# Side-chain replacements in a minibinder against a MIP18 family-like protein

The site on this MIP18 family-like domain-containing protein from Rhodospirillaceae poses a problem of mixed chemistry. Nonpolar side chains on its helices and loops lie among acidic groups and an arginine, so a binder has to cover greasy surface while accommodating charges that are costly to bury.

Target sequence: MSKPAYFPDDGLGLNDFLRAGTLDVPEPDWIHVRTPLSKIEYPLDVEATRSAVLDNLTLVFDPELPVNIVELGLIYRVEVSPEGKVEIDMTLTAPNCPVAGSMPAIVERGAAVVPGVTEAKVNLTWSPAWSIERASEDARLALGM

Starting binder sequence: SRERLERLIRKLARLKRYAEDMYNDYVDNYGPDLPEYAIDIAFFSEQAANIAKAIETVERMLS

Predicted complex (target, then binder):
């Protein structure tokens, strides 16, 4: 069993460097989102914000597949709090997928740019396992199926 | 079918335009000089590029 690709704290910014360059997925953590681009009133409309997050995640494509991660069925859960905390459970098409190290961070950013979001966290999970039955018909078409 | 693939390309083109519009909105309102928005700006430009690749892949399926 290999060690994580980053160290808890080395004081020199090494953890940030290693996180950016590793294939292993670091343990997810909450990110703080800067002040929204527009005035936002709280508490949020949770359902509208959830829909906006999902819509924005349709922009997130696998670098190797012509299919966004929502159409692939990779997003298992999106939870939004009235104060703008967004938690996402997601998977990948396989546990050894080359994008495993970068995809959760991309998804975090996709949620974080939605107006009203104050914090975001993405949990990468392998249960239940992904299968092609989760992909939409458009996704299967794009994959040549 | 060819019709389904062409519809998919139009759907992808709309997504690409949205990502590009968001990129331009961030750049216009904040510029690339504010570090806290640079990652967000890069997100939209990167996704627009990935969608462009997806469009090319689906276009090859028509040929």
């Amino acid at each position: 069993m290999s060690k994580p690709a980053y160290f808890p704290d080395d004081g020199l910014g090494l953890n940030d460097f290693l996180r950016a360059g590793t294939l292993d997925v670091p343990e997810p953590d909450w990110i703080h989102v800067r002040t929204p681009l527009s005035k936002i009133e709280y508490p949020l409309d949770v359902e509208a914000t959830r829909s906006a997050v999902l819509d924005n995640l349709t922009l997130v494509f696998d670098p190797e597949l012509p299919v966004n991660i929502v159409e692939l069925g990779l997003i298992y859960r999106v939870e939004v709090s009235p104060e703008g905390k967004v938690e996402i459970d997601m998977t990948l098409t396989a546990p050894n997928c080359p994008v495993a190290g970068s995809m959760p961070a991309i998804v975090e950013r996709g949620a974080a740019v939605v107006p009203g979001v104050t914090e975001a966290k993405v949990n990468l999970t392998w249960s239940p396992a992904w299968s092609i039955e989760r992909a939409s018909e458009d996704a299967r078409l794009a994959l040549g199926m | 079918s060819r019709e389904r693939l062409e519809r998919l390309i139009r759907k992808l083109a709309r997504l690409k335009r949205y990502a590009e519009d968001m990129y331009n909105d961030y750049v216009d309102n904040y510029g690339p000089d504010l570090p806290e928005y640079a990652i967000d700006i890069a997100f939209f430009s990167e996704q627009a590029a990935n969608i462009a690749k997806a469009i090319e892949t689906v276009e090859r399926m028509l040929s």

The 63-residue binder meets the site with two helices. All structures and changes in binding described here come from computation, and none has been measured. Each round alters the parent, meaning the best design so far. Most variants also sit somewhat differently on the target, so contacts can change far from a replacement.

## Round 1: T57I

Binder Thr57, in helix 2, rests against target Pro66. With isoleucine there, the design is a comparable predicted binder, and the parent stays. Ile57 meets the same proline, suggesting that either branched side chain serves.

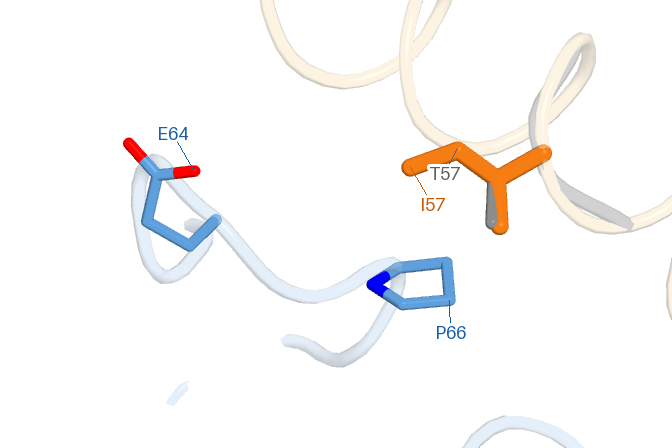
T57I near target Glu64 and Pro66, with the old binder laid onto the new pose, the old side chain gray, the new one orange and target residues blue. These views use one predicted model apiece and draw its polar contacts as dashes; a bond that most other predictions lack is treated as absent in the text.

## Round 2: Y18K

In helix 1, binder Tyr18 lies against target Leu59. The lysine variant is a far better predicted binder and becomes the parent. Lys18 still touches Leu59, so the contacts do not explain the gain. A positive charge may suit the surroundings of target Asp55, although this model shows no salt bridge between them.

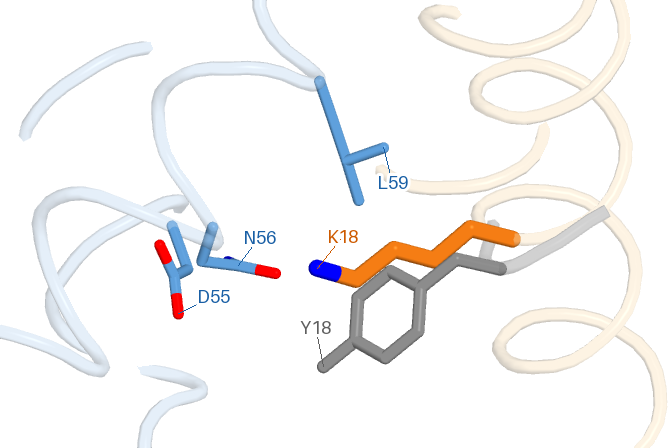
Y18K beside target Asp55, Asn56 and Leu59.

## Round 3: L34F/F44N

Binder Leu34, in the loop, has no lasting target contact, while Phe44 in helix 2 covers target Leu59 and Val113. The pair yields a far poorer predicted binder and is dropped. Neither new residue holds a contact. Losing the aromatic cover over two nonpolar side chains is the likelier cause, though the replacements are not tested separately.

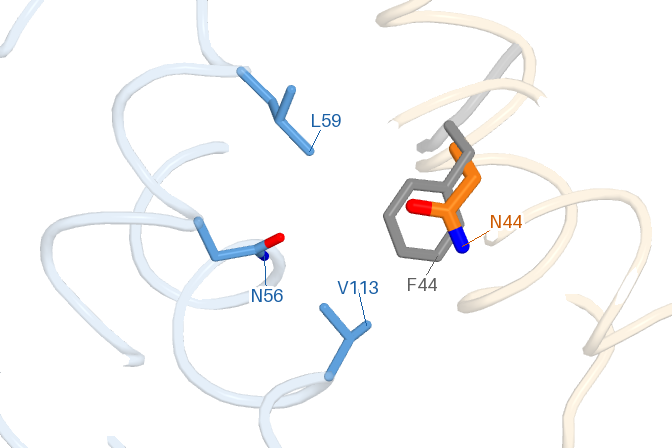
F44N with target Asn56, Leu59 and Val113.

## Round 4: L8E

Leu8 in binder helix 1 nestles against target Asp138, Leu141 and Ala142. Glutamate makes this a poorer predicted binder, so leucine stays. Glu8 lies close to target Glu71 and Asp138. Repulsion and lost packing probably outweigh a new hydrogen bond from binder Lys18 to the backbone of target Asp55.

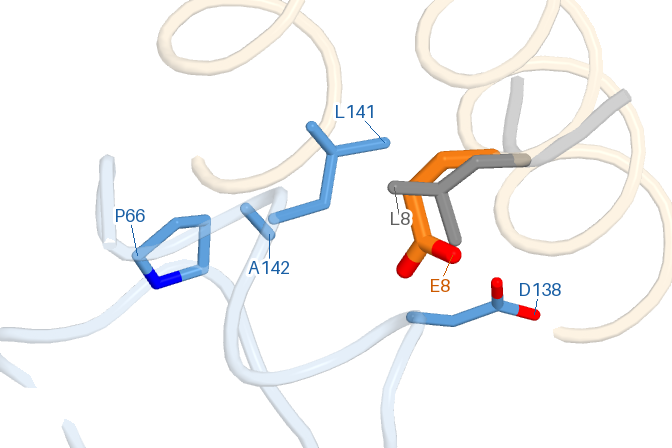
L8E among target Pro66, Asp138, Leu141 and Ala142.

## Round 5: Y30I/F43M

Binder Tyr30 in helix 1 has no stable partner, whereas Phe43 in helix 2 spans target Val60, Ile106, Arg109 and Gly110. The result is a poorer predicted binder and is set aside. Ile30 reaches target Leu37, but Met43 keeps only Ile106 and Arg109. A flexible chain may fill this patch less well than a ring, though either replacement could be responsible.

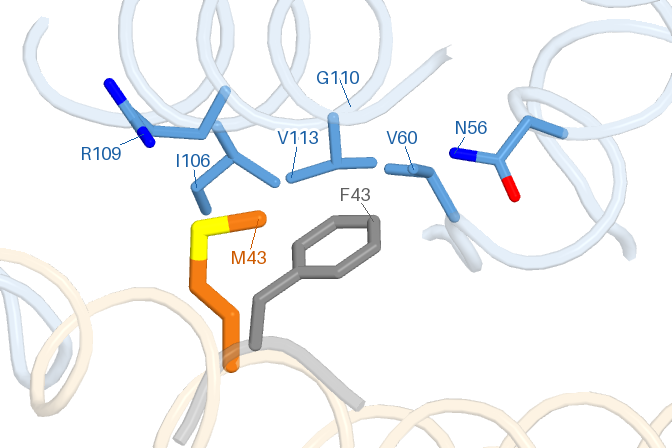
F43M facing target Val60, Ile106, Arg109 and Gly110.

## Round 6: D40K

Asp40 in binder helix 2 forms a salt bridge with target Arg109 and touches Val113. Reversing its charge gives a poorer predicted binder, which is not kept. Lys40 retains the Val113 contact and hydrogen-bonds to that residue's backbone, but the salt bridge is gone. A positive charge near the arginine is plausibly unfavorable.

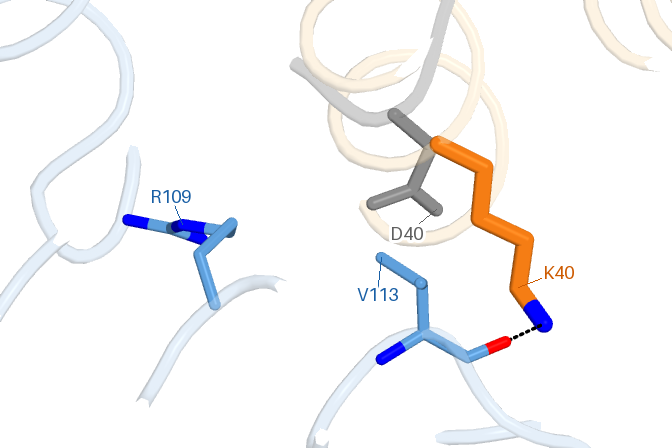
D40K beside target Arg109 and Val113.

## Round 7: Y26L/P35I

Binder Tyr26 in helix 1 grazes target Val113, and Pro35 in the loop makes no persistent contact. This variant is a poorer predicted binder, and the parent stands. Leu26 only brushes target Leu37, while Ile35 finds no partner. Such marginal contacts explain little; the cost may lie in the binder's own shape.

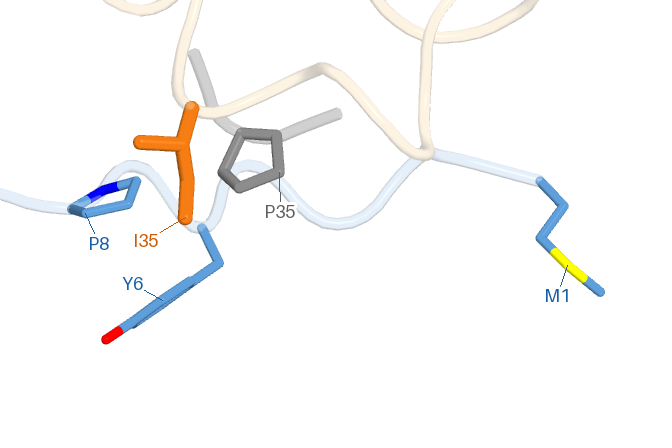
P35I with target Met1, Tyr6 and Pro8.

## Round 8: L15P

Midway along helix 1, binder Leu15 leans on target Phe61. The proline version is a poorer predicted binder and is discarded. Pro15 still meets Phe61, but among other rearrangements, binder Leu5 and Leu8 lose target Leu141 and binder Ala54 loses Phe61. Proline cannot donate a backbone hydrogen bond, so it probably distorts the helix.

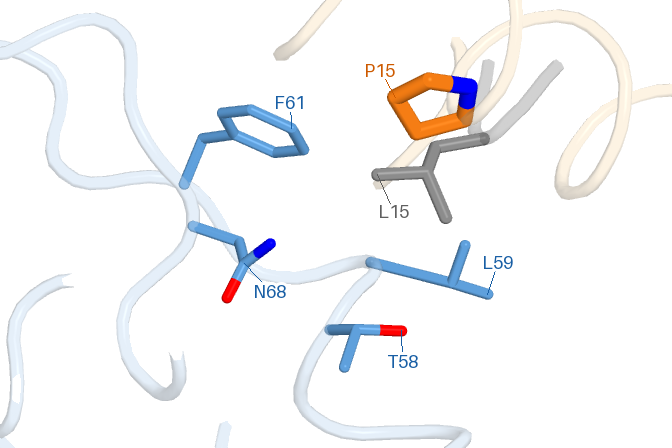
L15P near target Thr58, Leu59, Phe61 and Asn68.

## Round 9: E36K/I39E

Glu36 in the binder loop skims target Arg34, and binder Ile39 in helix 2 lies along target Arg109. The double replacement is neither a better nor a poorer predicted binder, and is not adopted. Lys36 remains peripheral, while Glu39 keeps the packing and adds a salt bridge to Arg109. An exposed ion pair may gain little over hydration, or the two changes may cancel.

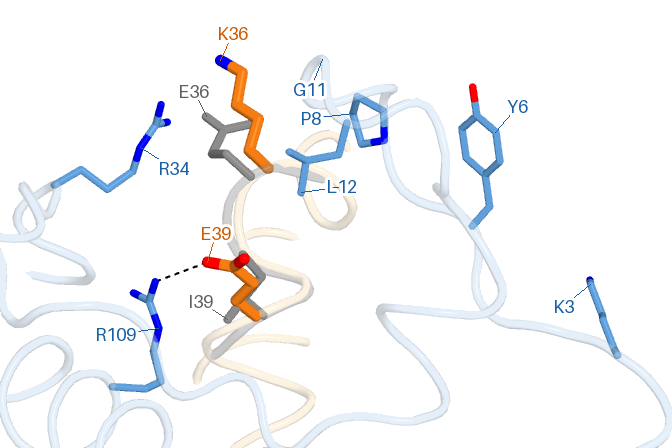
E36K/I39E with nearby target residues, including Arg34 and Arg109.

## Round 10: D40P

Binder Asp40 pairs with target Arg109 and contacts Val113. Proline here gives a similar predicted binder, leaving the parent in place. Pro40 touches only Val113, while elsewhere binder Phe44 gains target Asn56 and binder Ile51 gains target Leu59. The salt bridge seems dispensable, which points to the added positive charge as lysine's problem.

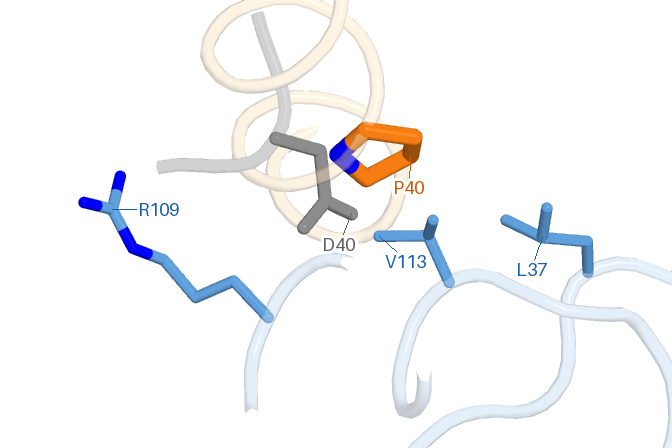
D40P with target Leu37, Arg109 and Val113.

## Round 11: D33L

Asp33 sits in the binder loop without a regular target partner. The leucine variant is about as good a predicted binder as the parent, which is retained. Leu33 does not engage the target either, probably explaining the indifference.

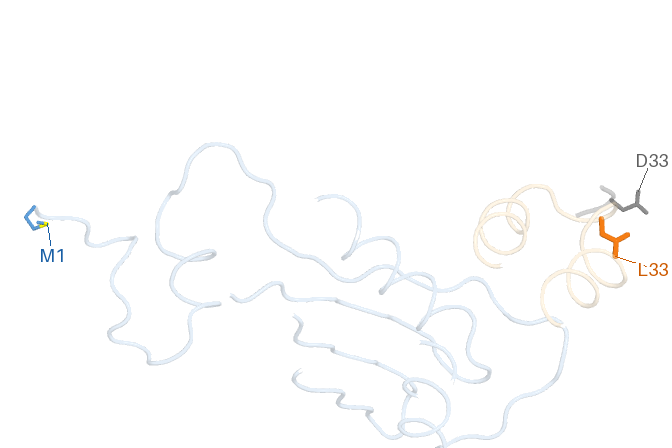
D33L and target Met1.

## Round 12: Y30N/E36I

Binder Tyr30 has no settled contact, and Glu36 only just reaches target Arg34. Replacing both produces a poorer predicted binder, so neither change is kept. Asn30 and Ile36 repeat that sparse pattern, and binder Lys18 even gains a salt bridge to target Asp55. The contacts leave the decline unexplained.

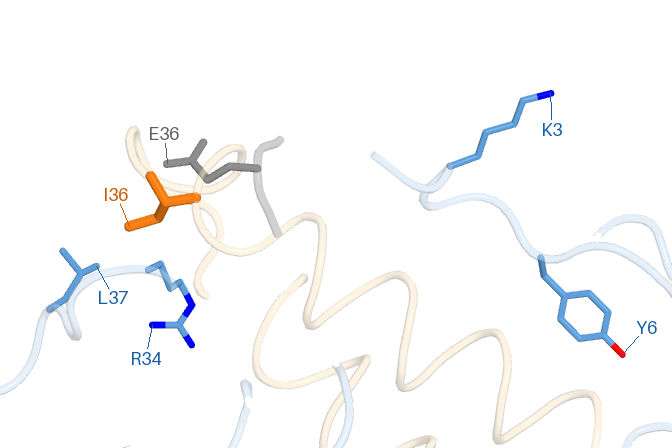
E36I near target Lys3, Tyr6, Arg34 and Leu37.

## Round 13: L12Y

Leu12 in binder helix 1 contacts target Phe61. With tyrosine, the design is a better predicted binder and takes over as parent, still carrying Y18K. Tyr12 lies against both Phe61 and Pro66 of the target and hydrogen-bonds to the Pro66 backbone. The ring likely covers more of this loop while its hydroxyl satisfies a carbonyl.

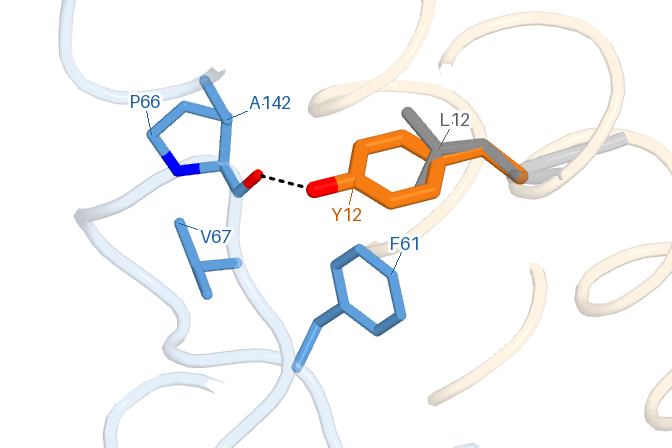
L12Y with target Phe61, Pro66, Val67 and Ala142, the old binder laid onto the new pose.

## Round 14: L8M/M22F

In helix 1, binder Leu8 touches target Asp138, Leu141 and Ala142, while binder Met22 lacks a consistent contact. The combination is a poorer predicted binder and goes no further. Met8 keeps the same partners; Phe22 reaches target Leu59 as binder Ala19 loses it. The ring may disturb close packing, or methionine may fit less snugly than leucine.

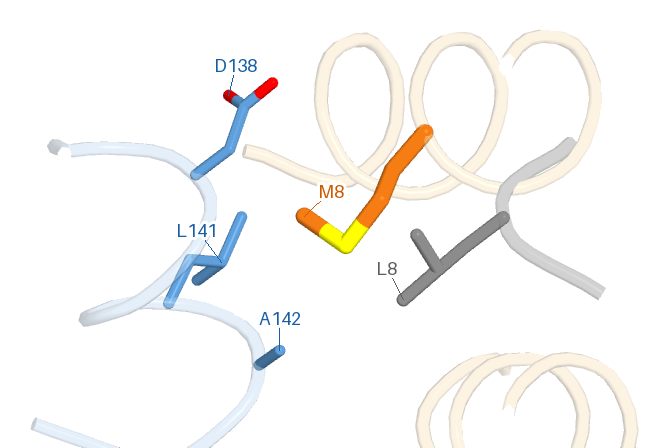
L8M against target Asp138, Leu141 and Ala142.

## Round 15: L34D/D40Q

Binder Leu34 has no firm target contact, and Asp40 still engages target Arg109 and Val113. Together the replacements give a better predicted binder, and both enter the parent. Asp34 remains unengaged, and Gln40 keeps Val113 without the salt bridge. Binder Phe43 trades target Ile106 for Val113, and binder Ile51 gains target Leu59. This repacking or a more polar loop could help, but neither replacement can be credited alone.

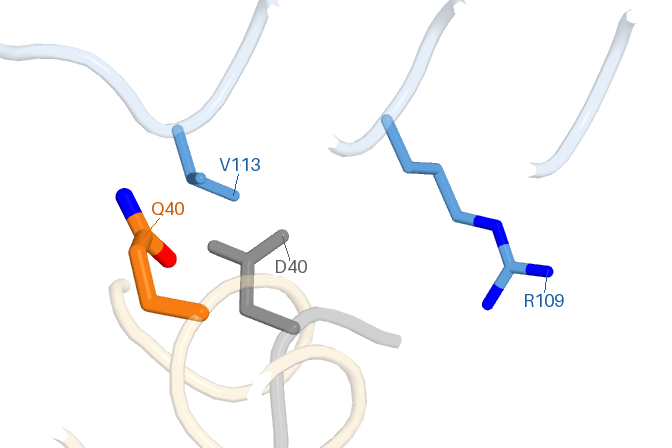
D40Q beside target Arg109 and Val113.

## Round 16: L8F/I51K

Binder Leu8 fits against target Asp138, Leu141 and Ala142, and Ile51 in binder helix 2 covers target Leu59 and Phe61. This design is a far poorer predicted binder and is rejected. It cannot be placed reliably on the target, so its contacts are unknown. Crowding by Phe8 and burial of the Lys51 charge are both plausible causes.

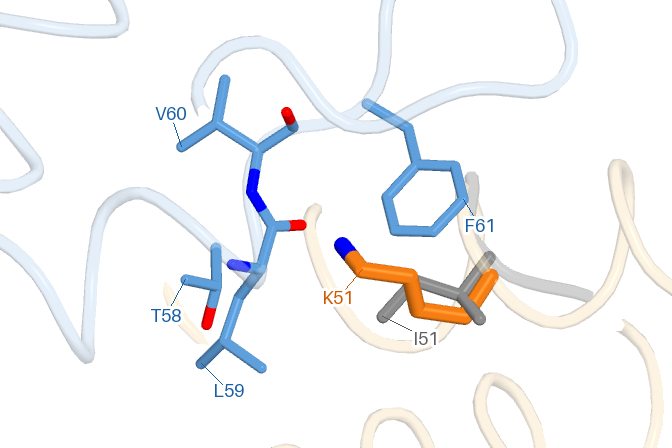
I51K near target Thr58, Leu59, Val60 and Phe61, the variant laid onto the parent's pose.

## Round 17: R4N/A19R

Along helix 1, binder Arg4 touches target Leu141, and binder Ala19 touches target Leu59. The variant is a far poorer predicted binder, and the parent remains. Both new residues keep those partners and add backbone hydrogen bonds, Asn4 to Leu141 and Arg19 to target Asp55. However, binder Phe44 loses target Val113. Arginine in an alanine-sized space may push the binder out of position, though its effect is not isolated.

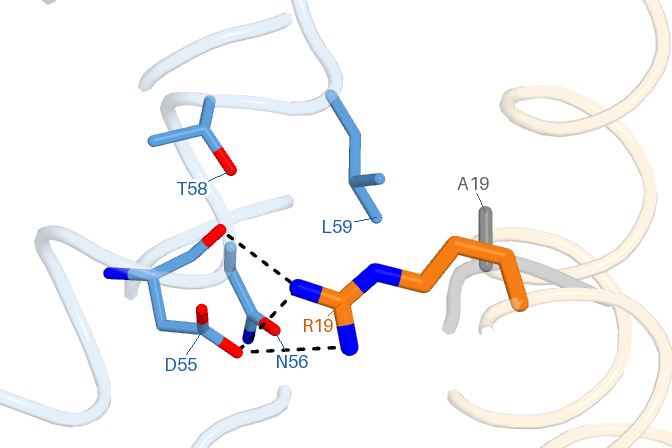
A19R among target Asp55, Asn56, Thr58 and Leu59.

## The best design: L12Y/Y18K/L34D/D40Q

The design from round 15 ranks highest. It is a far better predicted binder than the start, and its interface is modelled with confidence.

Final binder sequence: SRERLERLIRKYARLKRKAEDMYNDYVDNYGPDDPEYAIQIAFFSEQAANIAKAIETVERMLS

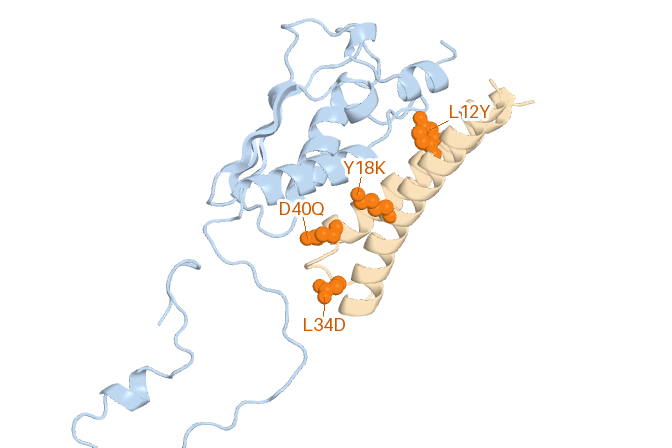
The final complex, with the target pale blue, the binder pale orange and side chains that differ from the start as orange spheres.

## What this target wants from a binder

The predictions favor nonpolar cover over target Leu59 and Phe61, supplied by binder Leu15, Ile51 and the small Ala19 and Ala54. The binder's aromatic Phe43 and Phe44 extend that cover to target Val113, and its Leu8 suits target Leu141 and Ala142. The clearest individual preferences are lysine at binder position 18 and tyrosine at 12, where the ring and hydroxyl both engage the target loop.

Charges in the best model are complementary: binder Lys11 pairs with target Glu71 and Asp138, and binder Glu46 with target Arg109, though neither position is varied. Extra salt bridges do not reliably improve predicted binding, and binder position 40 accepts a neutral side chain against target Val113.

The predictions disfavor an acid at binder position 8, proline at 15 and lysine at 40. With less certainty, because the replacements come in pairs, they also argue against removing the rings at 43 and 44 or placing long, charged side chains at 19 and 51.